# Designing a minibinder against a DUF192 protein

The site on this DUF192 domain-containing protein from Olsenella profusa mixes greasy side chains with positively charged arginines and polar backbone groups. A binder must cover the greasy parts without stripping water from polar groups and leaving them unpaired. Every structure and binding effect here is computed, not measured.

Target sequence: MSATVVRHVRTPTWSGDVRVLDTFSQRLRGLLGTNASTLPVLICRCSSIHTVGMGYPIDVAFVDGRGVVCGVHRGLMPGKVVSCHGARCVLERPSHSGIWVRESERLEF

Starting binder, 66 residues: LDEYENAIIYIIRLIEYGGVKPSKEQIEATKRFISAIKERLAREGIESADLEEGISILEAVLARAQ

Co-folded model of the target and the binder:
Amino acid sequence: MSATVVRHVRTPTWSGDVRVLDTFSQRLRGLLGTNASTLPVLICRCSSIHTVGMGYPIDVAFVDGRGVVCGVHRGLMPGKVVSCHGARCVLERPSHSGIWVRESERLEF
Amino acid sequence: LDEYENAIIYIIRLIEYGGVKPSKEQIEATKRFISAIKERLAREGIESADLEEGISILEAVLARAQ
Repeated sequence: MSATVVRHVRTPTWSGDVRVLDTFSQRLRGLLGTNASTLPVLICRCSSIHTVGMGYPIDVAFVDGRGVVCGVHRGLMPGKVVSCHGARCVLERPSHSGIWVRESERLEF
Repeated sequence: LDEYENAIIYIIRLIEYGGVKPSKEQIEATKRFISAIKERLAREGIESADLEEGISILEAVLARAQ
């Protein structure tokens, strides 16, 4: 099992360390099996997510091929499906009241 | 092919993490889906490590659900 890569991500309004999920097993798991104190994840090659099996709400940002946020969902409850046409990856974190990325912001690494 | 991966992830999550107990009919339909993916990959000469891994995991999940 390859070690998970951590990258520092910045936008005009938000910054944080994220775990980059690239392999199928990593992308399958996402935040599953973690608690609400886990780091955010960036799920590669993803334009649709499912919250089935989650134990807490998540904040979601879809990111297109230019690195631009094209869809945002905050407080997404378990058992939901959301997608964003054109997205190439998805940023997810356990929901909390802090600042999150906004539509049209570009992710910088 | 992303649609295949997304469907596989969804099914695995429903059974393993969502507590869904698939019916015998649903298990057989999922096996046909897996077969159709394998046939398309072979016919078109497509190699996808992600799909192969996903299929392997899903097959194991279905075997445990029977």

At the start, the binder's first helix lays I9 and I12 on target F24 and L28, with Y10, R13, L14 and Y17 reaching toward target L32, H50 and V52. Its third helix adds D50, E53 and I57 around target F24. All mutations are in the binder, and each variant is built on the best design so far.

## Variant 1

Q: I9Y+Y17S would impair predicted recognition of the target. True?

A: True, and severely. Both positions are in the first helix, where I9 rests on target F24 and L28, and Y17 on target L32. The variant has no reliable pose. Tyrosine may crowd position 9 while serine gives up hydrophobic cover, but their effects cannot be separated. The starting design stays.

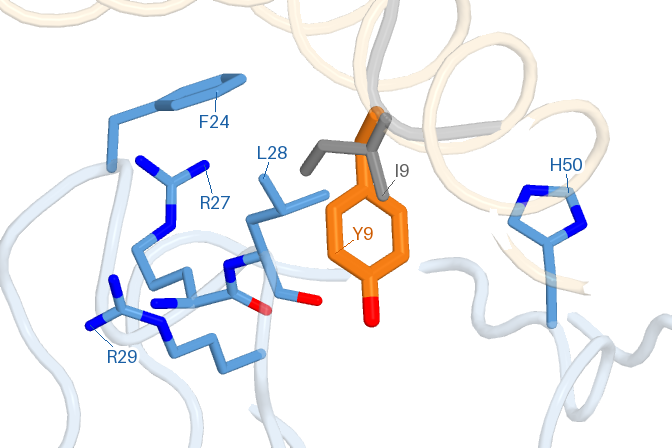
I9Y overlaid on the earlier pose near target F24, R27, L28 and H50, with the old side chain gray, the new one orange and target residues blue. Only one of the repeated predictions is pictured each time, with dashes for its possible hydrogen bonds; the text goes by what most predictions agree on, which may be fewer bonds.

## Variant 2

Q: If we introduce K24P+D50N, should we expect the binder to improve?

A: No, expect no meaningful change. Binder position 24, in the second helix, has no lasting target contact either way. Neutral N50 still lies against target F24 but loses the aspartate's salt bridges to target R27 and R45. Binder D2 and N6 pick up those arginines and I8 meets target F24, which may compensate. Neither mutation is kept.

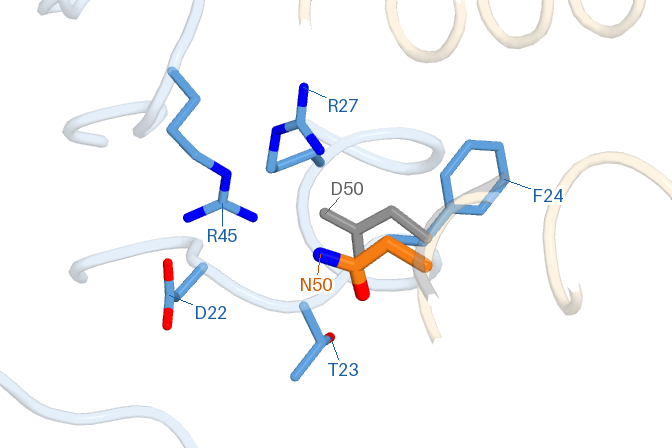
D50N beside target F24, R27 and R45.

## Variant 3

Q: How does S35E stack up against the best design so far on predicted binding?

A: Roughly level. Neither serine nor glutamate at this second-helix position holds a target contact, so the added charge presumably has no partner. S35 stays.

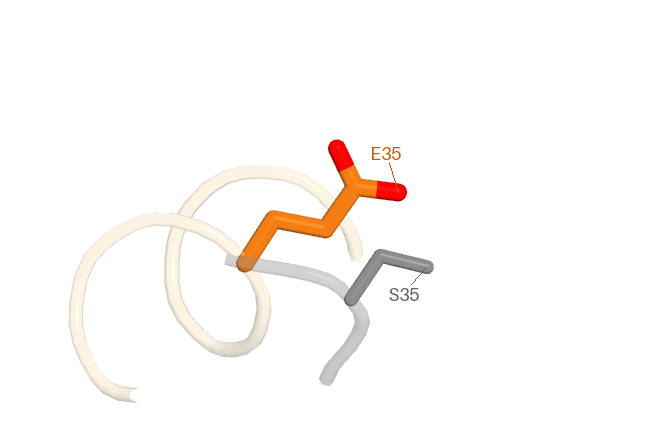
S35E, with no target residue close enough to draw.

## Variant 4

Q: Judge L1N+D2F: does predicted binding drop?

A: No, it climbs. Neither original residue in the binder's opening loop engages the target steadily, and N1 does not either. F2, however, settles against target R45, C46, S47 and R88. An aromatic ring can lie along arginine side chains, making F2 the likelier contributor, though it is not tested alone. Binder I8 also gains target F24, and D50 hydrogen-bonds to that residue's backbone. Both mutations carry forward.

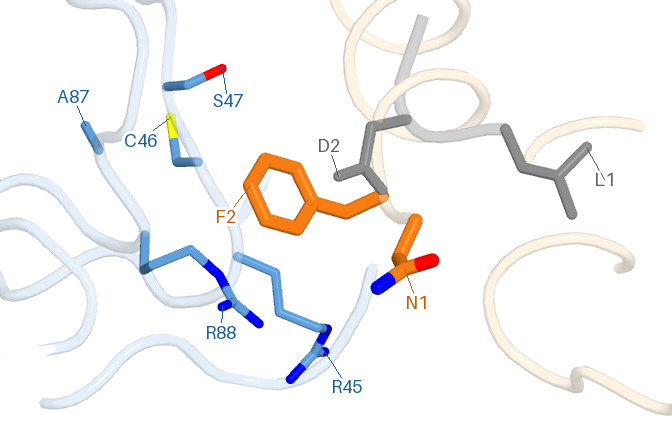
L1N+D2F near target R45, C46, S47 and R88.

## Variant 5

Q: N6E would impair predicted recognition of the target. True?

A: Not true; it improves greatly. In the first helix, N6 hydrogen-bonds to the backbone of target R45. E6 instead lies against target C46 and hydrogen-bonds to the backbone of target S47 and S48, as well as the S47 side chain. Glutamate's extra reach and two accepting oxygens appear well matched to this polar patch. N6E carries forward.

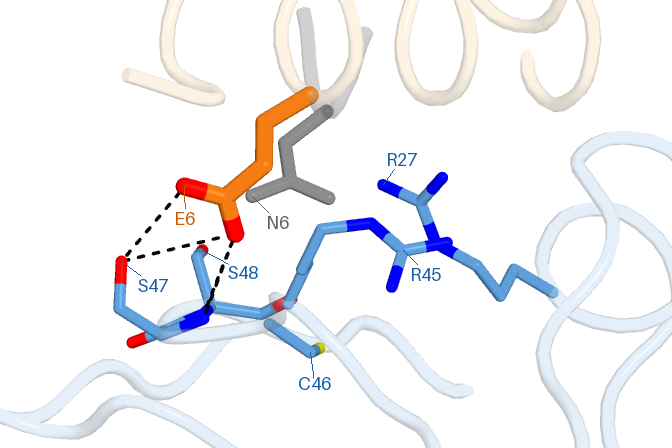
N6E beside target R45, C46, S47 and S48.

## Variant 6

Q: If we introduce F2Y+E5R, should we expect the binder to improve?

A: No, expect a steep decline. Y2 keeps most of the phenylalanine's contacts but loses target S47. In the first helix, E5 forms a salt bridge with target R27. R5 gives that up, and although it touches target F24 and bonds to the backbone of target R45, it puts positive charge beside that arginine.

Binder R13 also ends up near target R27, while E6 loses a hydrogen bond to target S47 and D50 its bridge to target R27. Repulsion is a plausible cause, though F2Y may contribute. Both mutations are discarded.

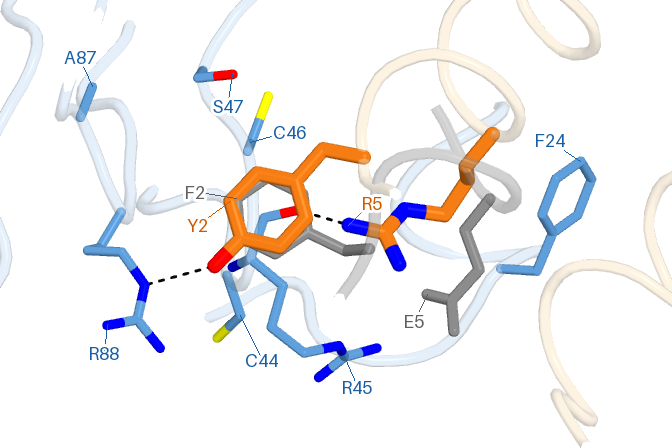
F2Y+E5R among target F24, R45, C46, S47 and R88.

## Variant 7

Q: How does E6N+A29R stack up against the best design so far on predicted binding?

A: Behind it. N6 only grazes target R27, R45, C46 and S47, giving up the glutamate's hydrogen bonds. Binder position 29, in the second helix, makes no stable contact before or after, so the lost bonds are the likelier explanation. Neither mutation is kept.

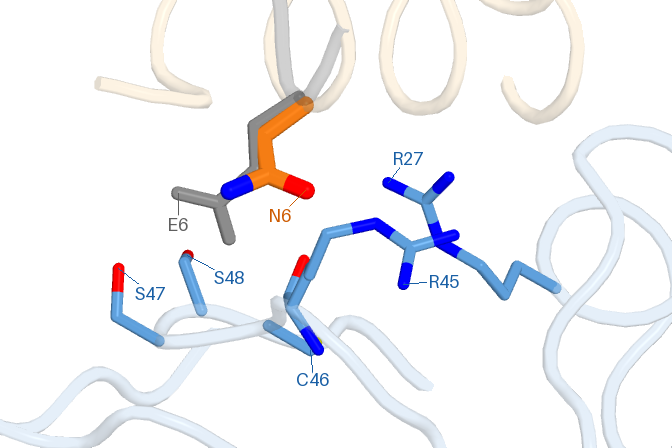
E6N near target R27, R45, C46, S47 and S48.

## Variant 8

Q: Judge I9F+E53Y: does predicted binding drop?

A: Yes, sharply. Binder I9 sits against target F24, R27 and L28, while binder E53 touches target F24 and hydrogen-bonds to target S25. With aromatic rings at both positions, no dependable pose emerges. Crowding around target F24 is possible, but there are no trustworthy contacts to show it. Both are dropped.

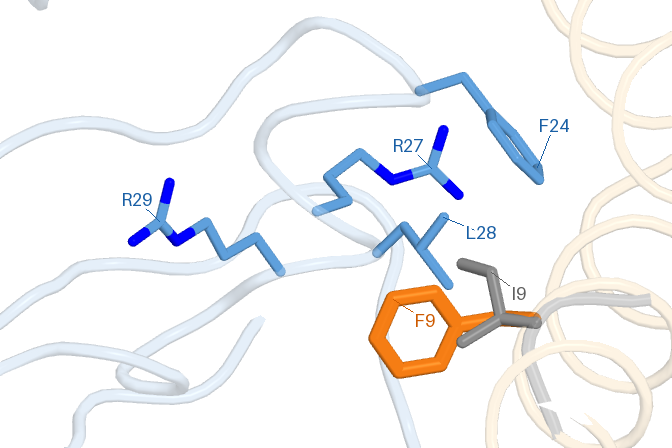
I9F overlaid on the earlier pose near target F24, R27 and L28.

## Variant 9

Q: D50Q+E53D would impair predicted recognition of the target. True?

A: Not true; it improves. In the third helix, Q50 gives up the aspartate's salt bridges to target R27 and R45. It hydrogen-bonds to target R27 and the backbone of target D22 and F24, and rests on target T23. Glutamine's longer arm and an amide that both donates and accepts may suit this spot.

The shorter D53 loses the bond to target S25 and only brushes target F24, while binder E5 gains a salt bridge to target R45. Credit belongs to the pair, and both carry forward.

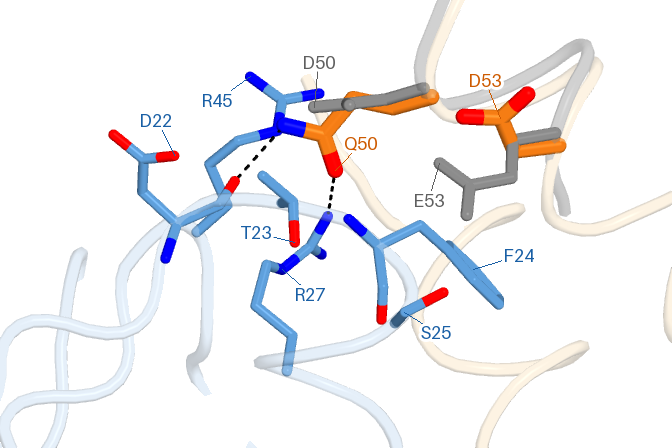
D50Q+E53D around target D22, T23, F24, S25, R27 and R45.

## Variant 10

Q: If we introduce R13W, should we expect the binder to improve?

A: No, expect a large decline. From the first helix, R13 hydrogen-bonds to the backbone of target L28 and H50 and lies against both, plus target L32. W13 keeps the bond to target L28 and gains contact with target V52, but loses the H50 bond and the L32 contact. A rigid ring apparently cannot replace arginine's flexible, multi-donor reach. R13 stays.

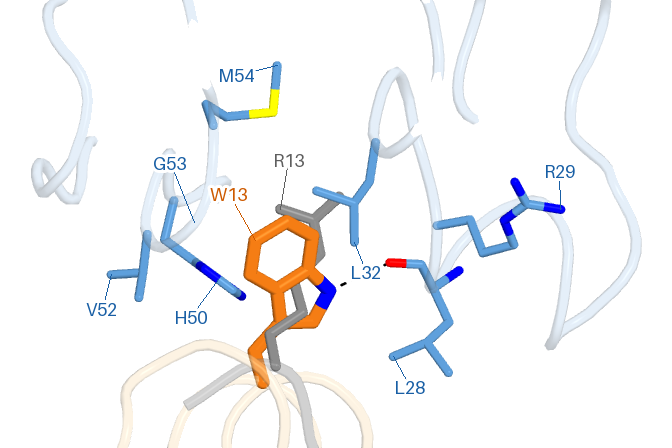
R13W among target L28, L32, H50 and V52.

## Variant 11

Q: How does E6T stack up against the best design so far on predicted binding?

A: Far behind. T6 scarcely reaches target S48, and the glutamate's bonds to target S47 and S48 disappear. Threonine is polar but probably too short to span the gap. E6 stays.

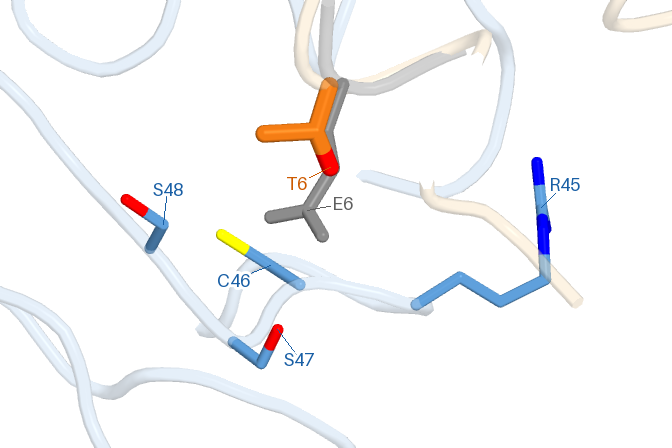
E6T beside target C46, S47 and S48.

## Variant 12

Q: Judge E6N: does predicted binding drop?

A: Yes, steeply. As in variant 7, asparagine only skims the patch where glutamate bonds to target S47 and S48. This time the mutation stands alone, supporting the inference that position 6 needs glutamate's length, its charge or both. E6 is retained.

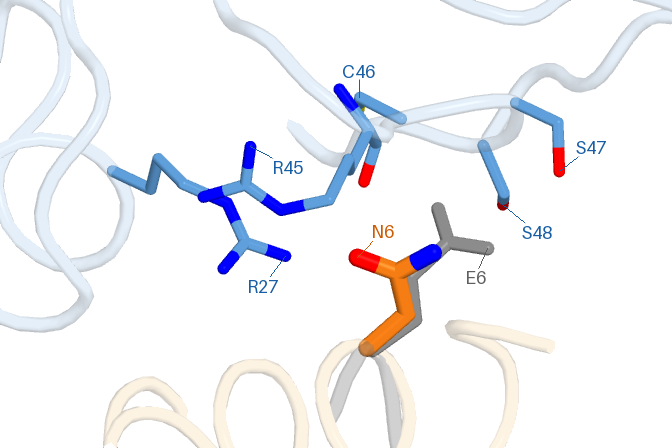
E6N with target R27, R45, C46, S47 and S48.

## Variant 13

Q: I8K+Y10E would impair predicted recognition of the target. True?

A: True, by a wide margin. In the first helix, I8 covers target F24 and Y10 lies against target H50. Replacing both with charged residues leaves no credible pose. Burying charge against those rings may be costly, but either mutation could be responsible. Neither is kept.

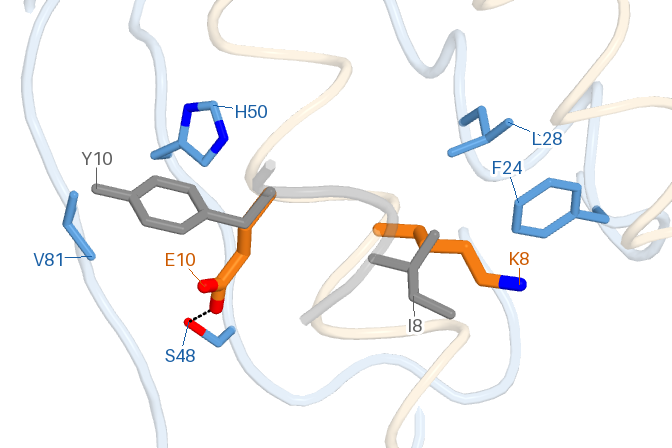
I8K+Y10E near target F24, L28, H50 and V81.

## Variant 14

Q: If we introduce Y17V, should we expect the binder to improve?

A: No, expect little change. Y17 touches target L32, whereas V17 touches target V52. One hydrophobic contact replaces another, suggesting some freedom at this position. Y17 stays.

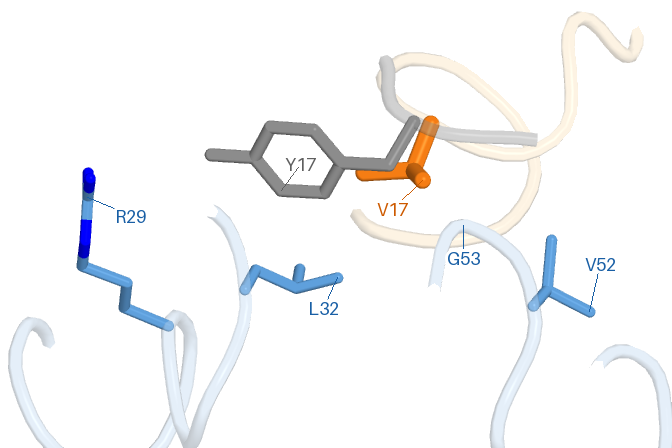
Y17V near target L32 and V52.

## Variant 15

Q: How does E6T+R13K stack up against the best design so far on predicted binding?

A: Far behind. T6 again loses the bonds to target S47 and S48. K13 keeps its charge and still lies on target L28 and H50, but loses both backbone bonds and the contact with target L32. Binder Q50 gains a bond to target R45. Since E6T alone causes a large predicted loss, lysine's own cost is unknown. Both are discarded.

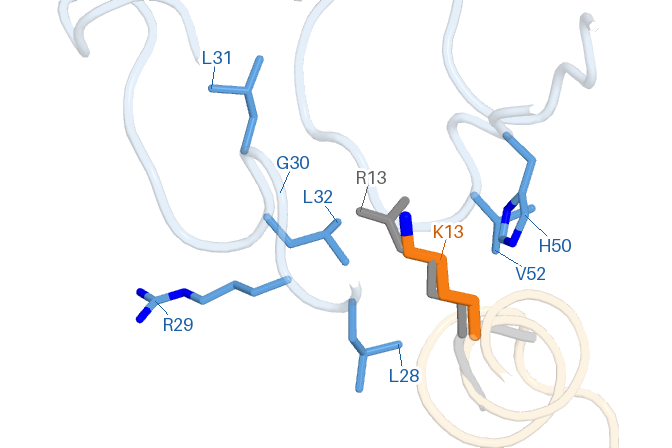
R13K among target L28, L32, H50 and V52.

## Variant 16

Q: Judge I9M+G54W: does predicted binding drop?

A: Yes, heavily. Methionine replaces the branched I9 that rests on target F24, R27 and L28. Tryptophan replaces G54, a third-helix residue just within reach of target F24. The pose becomes too uncertain to read. Tryptophan may not fit where glycine sits, though methionine cannot be cleared. Neither is kept.

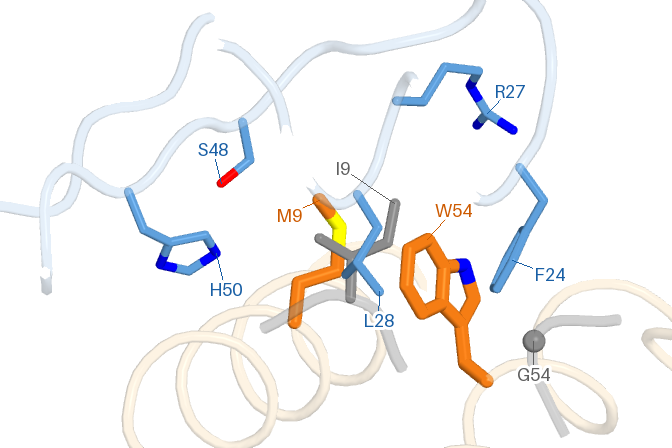
I9M+G54W near target F24, R27 and L28.

## Variant 17

Q: I9Q+R13Y would impair predicted recognition of the target. True?

A: True, and strongly. Q9 still touches target F24 and L28 and adds a bond to the F24 backbone, but loses target R27 and brings an amide into a greasy patch. Y13 keeps the arginine's packing partners and bonds to the backbone of target V52, in place of target L28 and H50. The new bonds seem not to repay what is lost, though each mutation's share is unknown. Both are dropped.

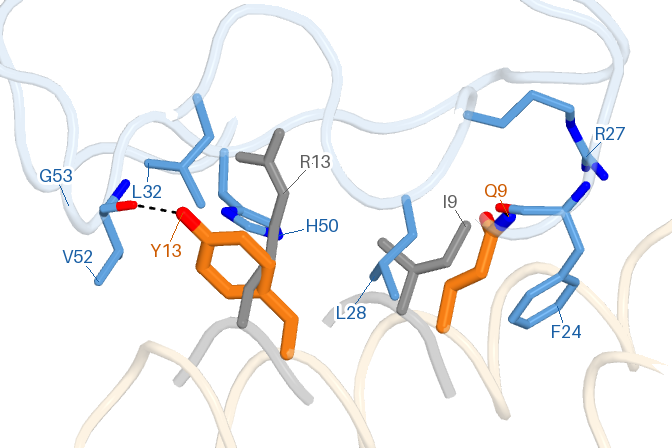
I9Q+R13Y among target F24, L28, L32, H50 and V52.

## Variant 18

Q: If we introduce E5D+I57H, should we expect the binder to improve?

A: No, expect a large decline. The shorter D5 keeps a salt bridge to target R27 but loses the one to target R45. In the third helix, I57 rests on target F24, whereas the more polar H57 only brushes target F24 and L28. Either loss could matter, and neither mutation is kept.

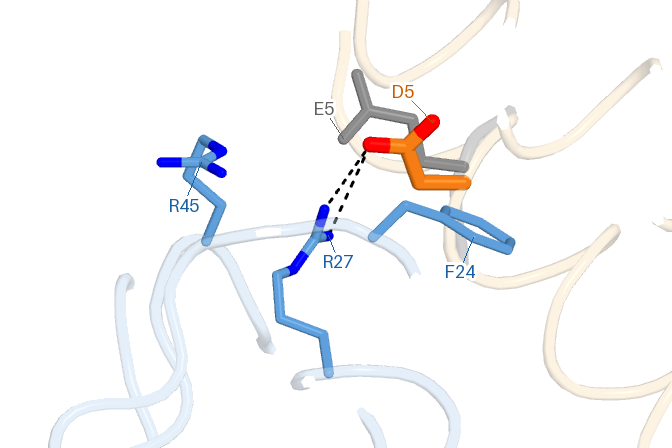
E5D beside target F24, R27 and R45.

## What this target wants

The best design overall is variant 9, which carries L1N+D2F+N6E+D50Q+E53D. Its modelled interface is confident, and its predicted binding is far better than the starting design's.

Final sequence: NFEYEEAIIYIIRLIEYGGVKPSKEQIEATKRFISAIKERLAREGIESAQLEDGISILEAVLARAQ

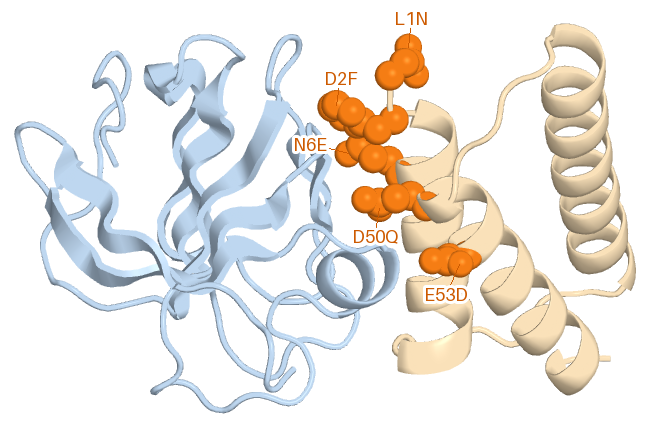
The final complex, with the target pale blue, the binder pale orange and side chains that differ from the start as orange spheres.

The predictions favor a first helix that combines hydrophobic cover with long polar side chains. The clearest evidence, from single mutations, is for binder E6 bonding to target S47 and S48, and binder R13 bonding to the backbone of target L28 and H50.

The favored design surrounds target F24 and L28 with isoleucines at binder positions 8, 9, 12 and 57, and sets Y10 on target H50 and L14 on target V52. Binder F2 lies against target R45 and R88, E5 bridges target R27 and R45, and Q50 bonds to the backbone of target D22 and F24. Support for these choices comes from paired mutations or from contacts alone. Position 17 appears to accept either tyrosine or valine.

The predictions argue against shorter, neutral residues at binder position 6 and tryptophan at 13. More tentatively, they advise avoiding positive charge beside the target's arginines, and bulky or polar replacements for the binder residues that cover target F24 and L28.